A minibinder for the tRNA-binding domain of phenylalanine-tRNA ligase

The target is the tRNA-binding domain of the phenylalanine-tRNA ligase beta subunit from Bacillus cereus. Its site is built mostly from strands and loops, and the binder is a helical protein of 88 residues.

Target sequence: NKGVKGVVVGHVLECEKHPEADKLSKCLIDIGEEEPVQIICGAANIAKGLKVPVAKVGAVLPGNFKIKKAKLRGEASHGMVCALQELGIDGKLVSKEYADGIFIFPSDAEVGADAL

Starting binder: SRRARRDRVINFLWLQLIDADHQIEEEDAPRIAALERMIDRAEALVRQGRSQEVVDVLSEVHDVAGVSPERKAAALRRVREFLEAVEQ

Folding the sequences together gives this model.
């Protein structure tokens, strides 16, 4: 967790297929700010209603991995939904449930709270 | 199945693209286009039953994205472990 900042609990408000890439999801996610943000996600387990770790633009992940605003197949992405490995959890410690997808918080997790 | 396994690998490739794309400036259209072409190439390899060749393509993706050597090594280790797990 040292050096990691800018990762919050996000609530997926909408999640639809990306218009130009059927393996990507275009999501609208409440990250505890005035307006929700659009985030493009490629994880098979992303879905409307989930609470997920979101690295905001400007977040720093392990390995000095700074998150920039992106464009994926023509759609803007204002943050990244994270797998446990991206948050620094050793892959050997990651359960099979989350090994090739994003992490999911309990439904009562507080939107916008520090996820780490 | 083979179809479910293929779909898992293709989904995993798109996760790698997202990681890489978030490391470059959104205004850098040539670099974004290069990453997207690499992922298209990797997807084609998977559909042709050549999933083991995907590691080399993803190595290039991380090089183009300019990630640290430590981050690249960790990502490729995850790729190899993933491919081993989905191959019988």
């Amino acid at each position: 967790n040292k050096g990691v900042k800018g990762v919050v609990v996000g609530h997926v408000l909408e999640c639809e297929k990306h218009p130009e890439a059927d393996k990507l999801s275009k999501c609208l996610i409440d990250i505890g700010e005035e307006e929700p943000v659009q985030i493009i996600c490629g994880a098979a387990n992303i879905a409307k209603g989930l609470k997920v770790p979101v690295a905001k633009v400007g977040a720093v992940l392990p390995g000095n991995f700074k998150i920039k605003k992106a464009k994926l197949r023509g759609e803007a992405s204002h943050g990244m939904v994270c797998a446990l490995q991206e948050l620094g959890i050793d892959g050997k410690l990651v359960s099979k449930e989350y090994a090739d997808g994003i992490f999911i918080f309990p439904s009562d997790a507080e939107v916008g709270a520090d996820a780490l | 199945s083979r179809r479910a396994r293929r779909d898992r690998v293709i989904n995993f490739l798109w996760l790698q693209l997202i990681d890489a794309d978030h490391q470059i400036e959104e205004e850098d259209a040539p670099r974004i286009a290069a990453l997207e072409r690499m992922i298209d190439r990797a997807e084609a390899l998977v559909r042709q039953g050549r999933s083991q060749e995907v590691v080399d393509v993803l190595s290039e993706v991380h090089d183009v994205a300019g990630v640290s050597p430590e981050r690249k090594a960790a990502a490729l280790r995850r790729v190899r472990e993933f491919l081993e797990a989905v191959e019988q």

The site combines nonpolar side chains, including Leu24, Phe65, Leu72 and Met80, with the basic Lys23, Lys68, Lys69 and Arg73 and the acidic Glu86 and Asp100. The binder lays its first helix across this surface. Each mutant is made from, and compared with, the best design so far, called the reference. All structures and binding effects here come from calculation rather than experiment.

The binder mutant Ile18Met/Phe82Tyr comes out far behind the starting design in the prediction. Ile18, in the first helix, rests against the target's Leu24, Cys41, Leu72 and Met80, while Phe82, in the fourth, meets its Asp100. The mutant cannot be placed reliably, and the effects of the two mutations cannot be separated.

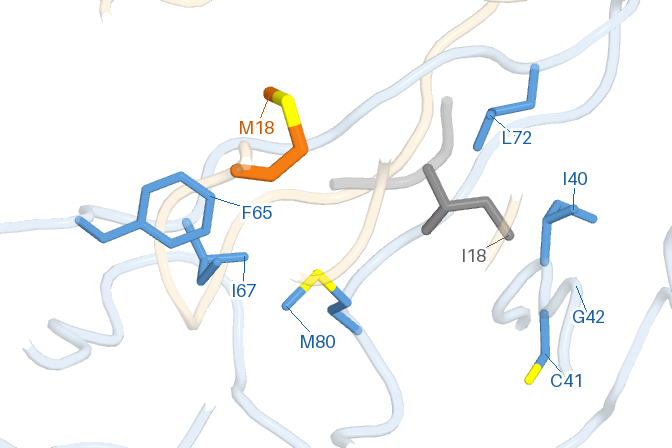
Ile18Met is overlaid on the reference pose, with the old side chain gray, the new one orange and target residues, including Cys41, Leu72 and Met80, blue. Dashes in these pictures mark polar contacts in a single prediction; the text follows the consensus of the predictions, so the two can differ.

Glu25Ile is predicted to be very harmful. Glu25, in the loop after the binder's first helix, lies against the target's Lys68 and forms a salt bridge with it. Isoleucine has no charge to offer the lysine, which may be why no convincing complex emerges.

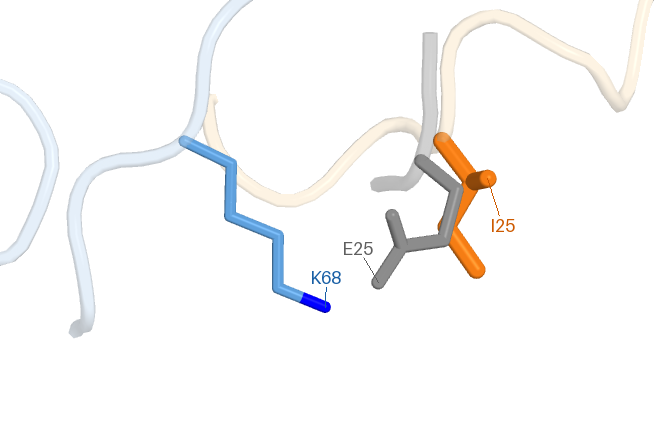
Glu25Ile is shown beside target Lys68.

Asn11Leu falls far behind in the prediction. On the first helix, Asn11 hydrogen-bonds to the backbone of target Gly42 and touches Ala44 nearby. Leucine is similar in size, but its side chain cannot make such a bond, a plausible reason for the mutant's uncertain placement.

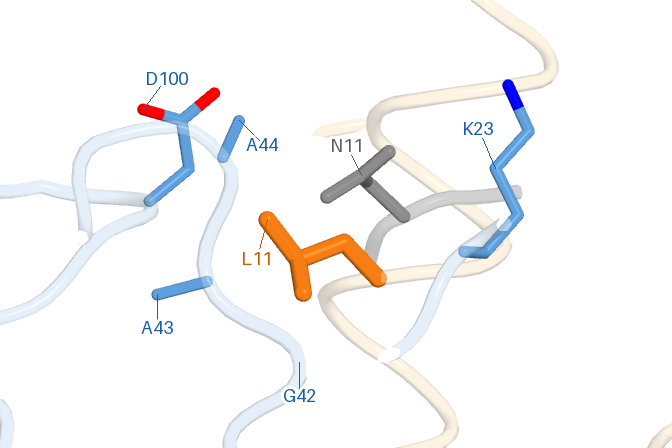
Asn11Leu is overlaid on the reference pose near target Gly42 and Ala44.

For Arg78Lys, the predicted harm is large. Arg78, in the binder's fourth helix, lies against target Gln85, and the mutant has no dependable pose. Since lysine keeps the positive charge, arginine's reach or its flat guanidinium group may be what matters.

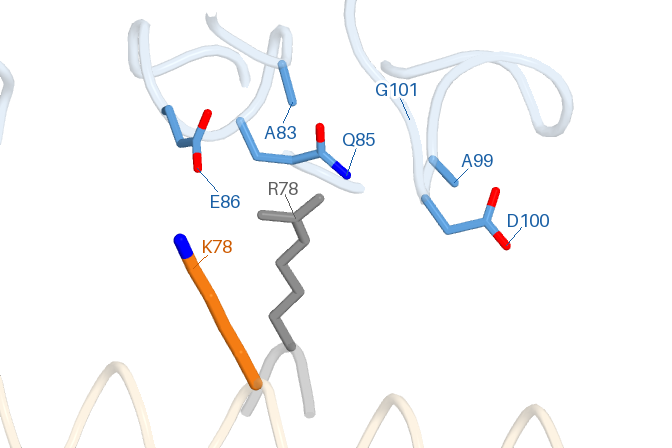
Arg78Lys appears with target Gln85, Glu86 and Asp100.

Arg78Leu also comes out far behind in the prediction, with no clear docking arrangement. A shorter, nonpolar side chain seems no better a substitute beside target Gln85, although that contact alone hardly explains such sensitivity.

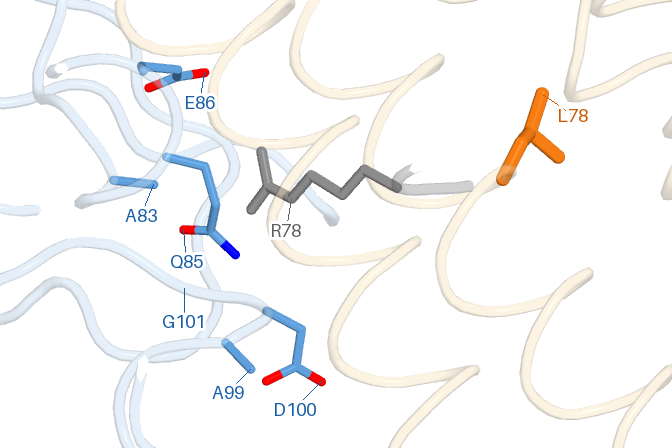
Arg78Leu is overlaid on the reference pose near target Gln85 and Asp100.

Arg71Met is predicted to be strongly harmful. From the fourth helix, Arg71 leans on target Phe65 and hydrogen-bonds to the backbone of target Pro62. Methionine could imitate the packing but cannot donate the bond, which may account for the poorly defined complex.

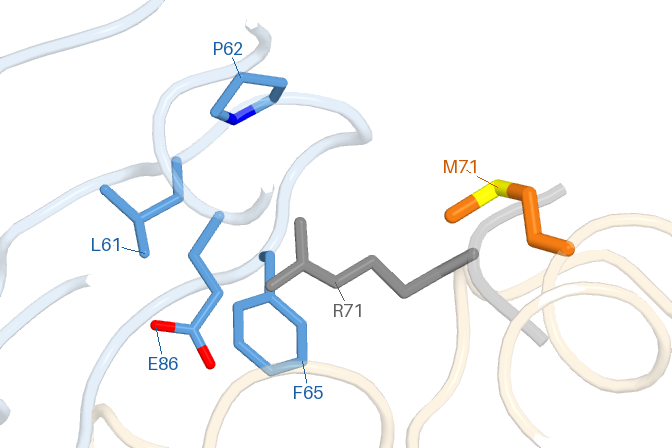
Arg71Met is overlaid on the reference pose beside target Pro62 and Phe65.

The prediction puts His22Ser/Ile24Tyr/Glu26Phe far behind. Near the end of the first helix, His22 nestles among the target's Ala70, Ser77, Gly79 and Met80, hydrogen-bonding to Ser77 and to the backbone of Lys68 and Gly79. In the binder's loop, Ile24 only grazes the target, while Glu26 pairs with target Lys69. Serine is probably too short to replace histidine, and phenylalanine removes a charge, but the mutant's pose is unresolved and no one mutation can be blamed.

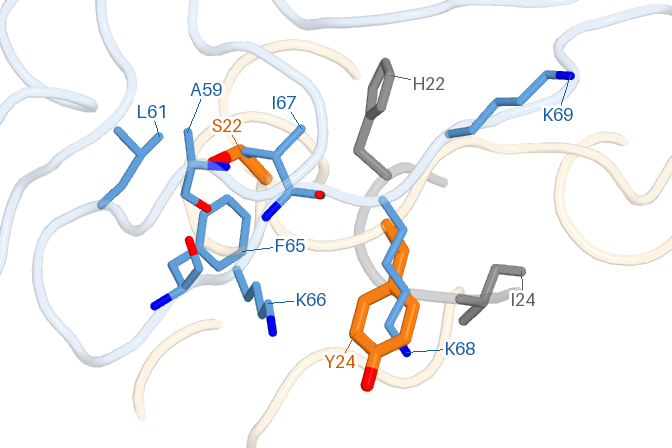
His22Ser/Ile24Tyr is overlaid on the reference pose near target Phe65, Lys68 and Lys69.

Leu15Phe/Glu26Lys is predicted to do substantial harm. Leu15, in the first helix, sits against the target's small Gly42 and Ala43, where a rigid ring might not fit. Lysine at position 26 would face a like charge in target Lys69. With no trustworthy model of the complex, this mutant does not distinguish the two possibilities.

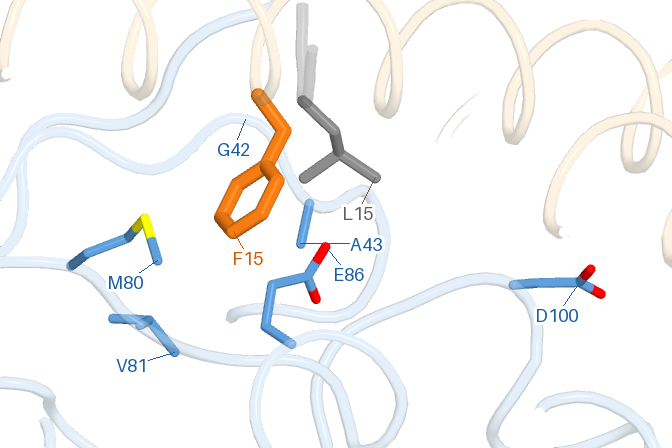
Leu15Phe is shown with target Gly42, Ala43 and Met80.

Ile18Tyr ends up far behind in the prediction and finds no settled position. The target's Leu24, Cys41, Leu72 and Met80 give the isoleucine nonpolar surroundings, which probably accommodate neither the bulk of tyrosine nor its hydroxyl.

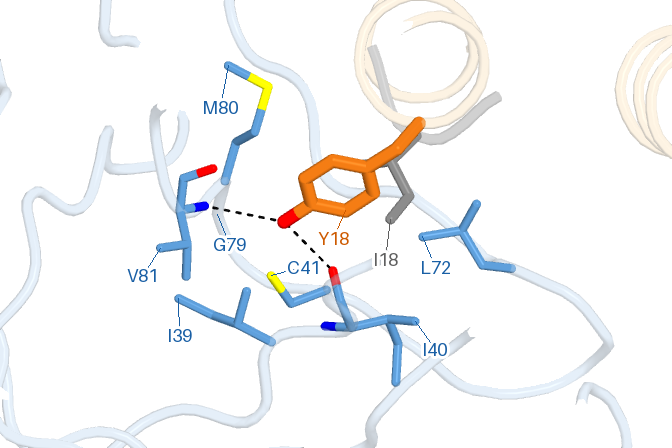
Ile18Tyr appears among target Cys41, Leu72 and Met80.

Gln23Ser/Glu25Leu/Arg71Lys is predicted to be very harmful. Gln23, ending the first helix, touches target Phe65 and hydrogen-bonds to the backbone of target Lys66, which serine may not reach. Leucine cannot keep the salt bridge to target Lys68, and lysine may not reproduce arginine's bond to target Pro62. Any of these could contribute, as the new geometry is uncertain.

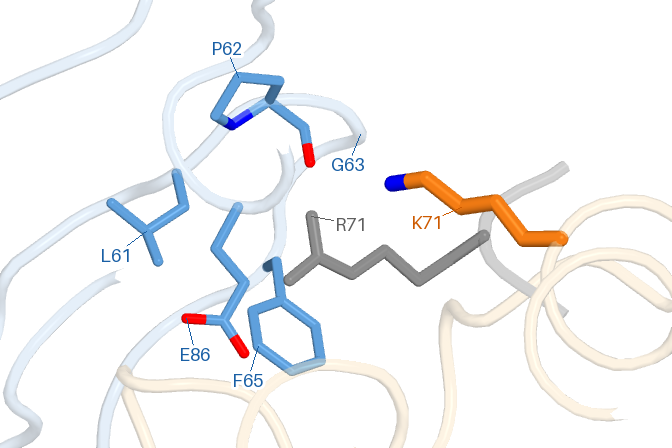
Arg71Lys is overlaid on the reference pose near target Pro62 and Phe65.

Ile18Met/Glu25Val comes out far behind in the prediction, without a reliable pose. It alters the packing near target Cys41 and removes the charge partner of target Lys68. By analogy with Glu25Ile, the lost charge could be enough, so little can be concluded about methionine.

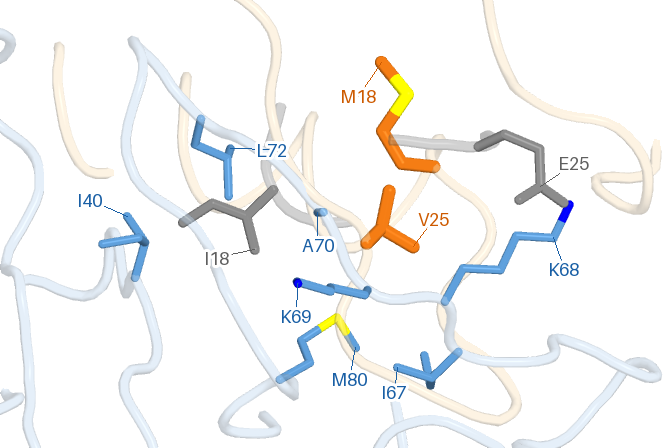
Ile18Met/Glu25Val is overlaid on the reference pose with target Lys68, Leu72 and Met80.

Asp19Ala comes out far ahead in the prediction and becomes the reference. Asp19, in the first helix, presses against the target's Phe65 and Glu86, bringing two negative charges together. Alanine only brushes these residues, so the gain most likely reflects relief of that repulsion. Neighboring contacts adjust: the binder's Trp14 and Glu36 now reach target Leu72, and Ile18 exchanges the target's Leu72 and Met80 for its Ile40.

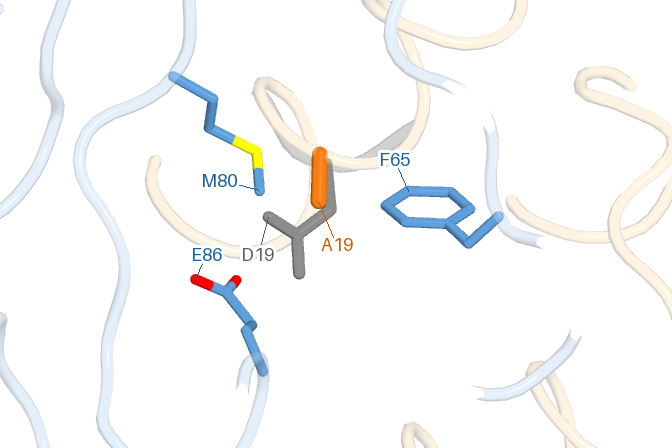
Asp19Ala is shown with target Phe65, Met80 and Glu86.

On this background, His22Trp is predicted to be severely harmful. Histidine fits among the target's Ile67, Ala70, Ser77, Gly79 and Met80, with hydrogen bonds to both side chain and backbone. Tryptophan is larger and lacks histidine's acceptor nitrogen, so it probably spoils both fit and bonding. No well-defined complex results.

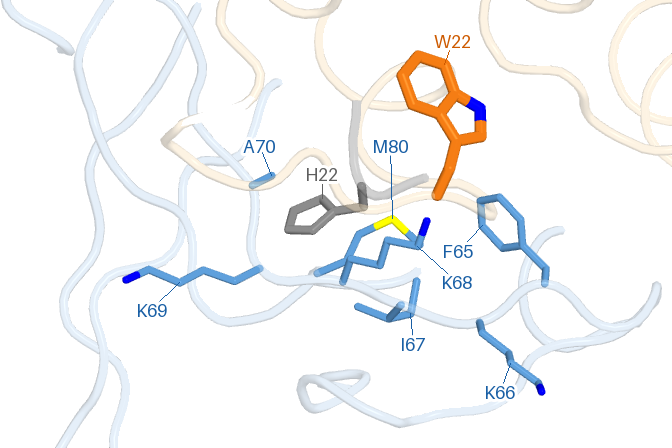
His22Trp is overlaid on the reference pose near target Ile67, Ala70 and Met80.

Asp21Gly drops far behind in the prediction. The binder's Asp21 lies against target Leu72. Glycine leaves no side chain for that contact and tends to loosen helices, and either effect could explain why the mutant cannot be docked with confidence.

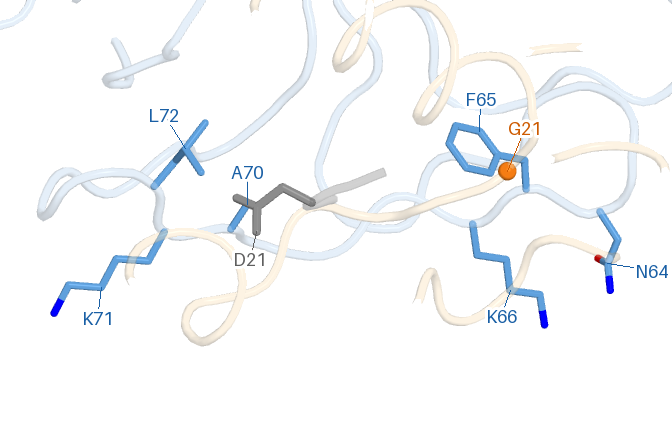
Asp21Gly is overlaid on the reference pose near target Ala70 and Leu72.

Glu26Gln/Glu36Tyr/Phe82Arg is predicted to be very harmful. Gln26 still touches target Lys69 but loses the salt bridge and the contact with target Ala70. In the second helix, Tyr36 keeps the backbone bond to target Arg73 but leaves target Leu72. Arg82 gains a salt bridge to target Asp100 and a bond to the backbone of target Ala99. These gains apparently cannot offset the losses, which extend to binder Trp14 parting from the target's Leu72 and Arg73, and binder Asp7 from its Lys23.

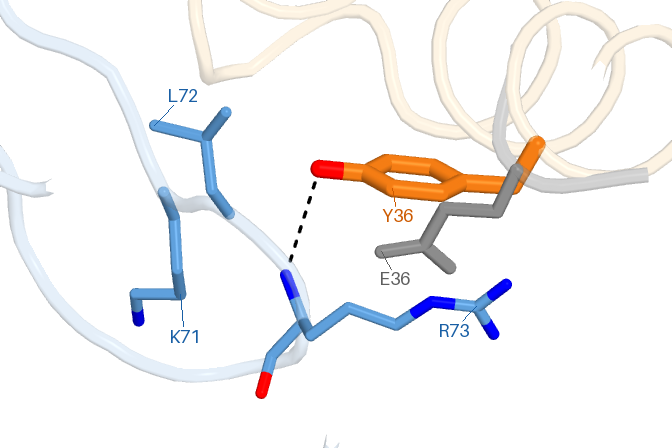
Glu36Tyr appears beside target Lys71, Leu72 and Arg73.

Ile18Val/Asp21Ala comes out ahead in the prediction, and both mutations are carried forward. Val18 touches target Met80 where isoleucine touched Leu24, Ile40 and Cys41. The binder's Ala21 keeps the contact with target Leu72 and, unlike glycine, offers a nonpolar methyl group and favors a helix. Elsewhere, binder Arg8 settles against the target's Asp100 and like-charged Lys96, while Asp7 and Ile10 release target Lys23. These mixed changes do not reveal which mutation helps.

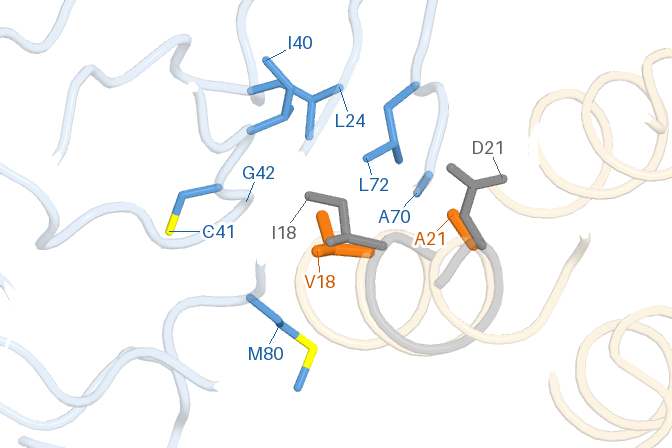
Ile18Val/Asp21Ala is shown with target Leu24, Cys41, Leu72 and Met80.

Leu17Arg/Ala21Phe/Glu25Gln lands far behind this new reference in the prediction. Leu17, in the first helix, rests on target Leu72, whereas arginine finds no lasting partner. Phe21 still meets that leucine, but Gln25 loses the salt bridge and scarcely reaches target Lys68. The losses at positions 17 and 25 are plausible causes, though neither is isolated.

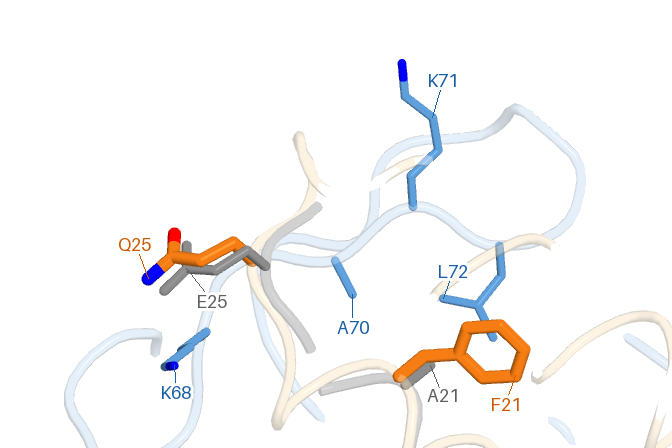
Ala21Phe/Glu25Gln appears with target Lys68 and Leu72.

Glu26Lys alone is predicted to be harmless, about level with the reference, which stays unchanged. Lysine gives up the salt bridge yet still lies against the target's Lys69 and Ala70, while binder Glu25 loses its packing on target Lys68. The charge pair at position 26 thus seems dispensable. This casts suspicion on phenylalanine in Leu15Phe/Glu26Lys, although that mutant has a different background.

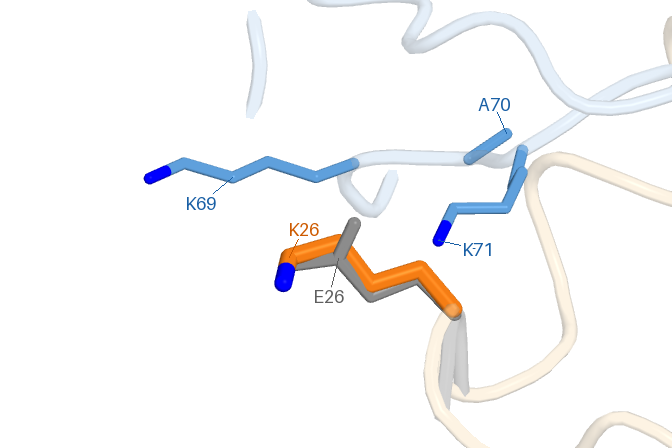
Glu26Lys is shown beside target Lys69, Ala70 and Lys71.

Asp7Glu/Leu15Met/Phe82Leu is predicted to be helpful and becomes the reference. In the first helix, where Asp7 has no stable contact, the longer Glu7 forms a salt bridge with target Lys23. Flexible Met15 keeps the target's Ala43 and Gly101 and trades its Asp100 for Gly42. Leu82 largely withdraws from the target's Ala99 and Asp100. The binder's Ile10 also returns to target Lys23, and Arg71 regains its bond to target Pro62. The salt bridge may contribute, but credit belongs to the set as a whole.

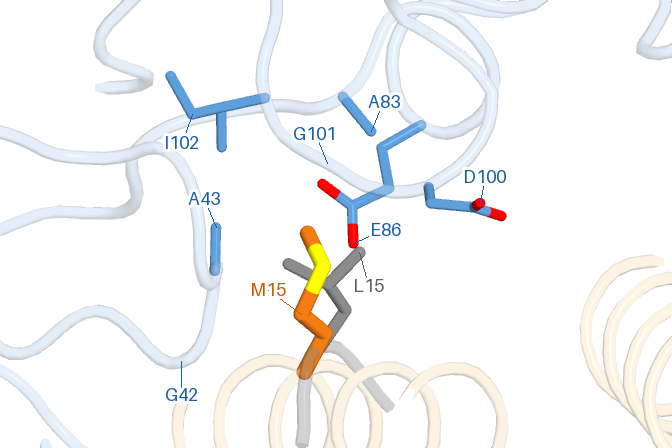
Leu15Met appears with target Gly42, Ala43 and Gly101.

The best design overall carries Asp7Glu/Leu15Met/Ile18Val/Asp19Ala/Asp21Ala/Phe82Leu. It comes out far ahead of the start in the prediction, with a confidently modelled interface.

Final binder: SRRARRERVINFLWMQLVAAAHQIEEEDAPRIAALERMIDRAEALVRQGRSQEVVDVLSEVHDVAGVSPERKAAALRRVRELLEAVEQ

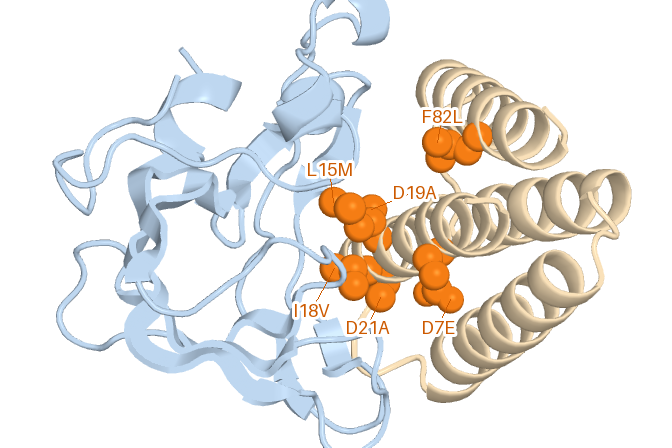
The final complex shows the target in pale blue and the binder in pale orange, with side chains that differ from the start as orange spheres.

Against this target, the predictions favor a helix with modestly sized nonpolar side chains at its center: methionine at 15 against target Gly42 and Ala43, and leucine at 17, valine at 18 and alanine at 21 around target Leu72. Most of these preferences rest on combined mutations. The clearest single gain is alanine at 19, which keeps negative charge away from target Glu86. The binder's Trp14 covers the target's Ala21, Lys23 and Leu24, though no substitute is tested.

Around this center, the predictions favor specific polar partners: histidine at 22 for target Ser77 and the nearby backbone, glutamate at 25 and perhaps 7 for target Lys68 and Lys23, and arginine at 71 and 78, which in the final model engage target Pro62 and Asp100. Acids at 36 and 40 pair with target Arg73, while position 26 tolerates a reversed charge. Asparagine is preferred to leucine at 11 in the starting design, although its contacts do not persist in the final one. The predictions disfavor an acid at 19, larger rings at 18 or 22, glycine at 21 and a nonpolar side chain at 25.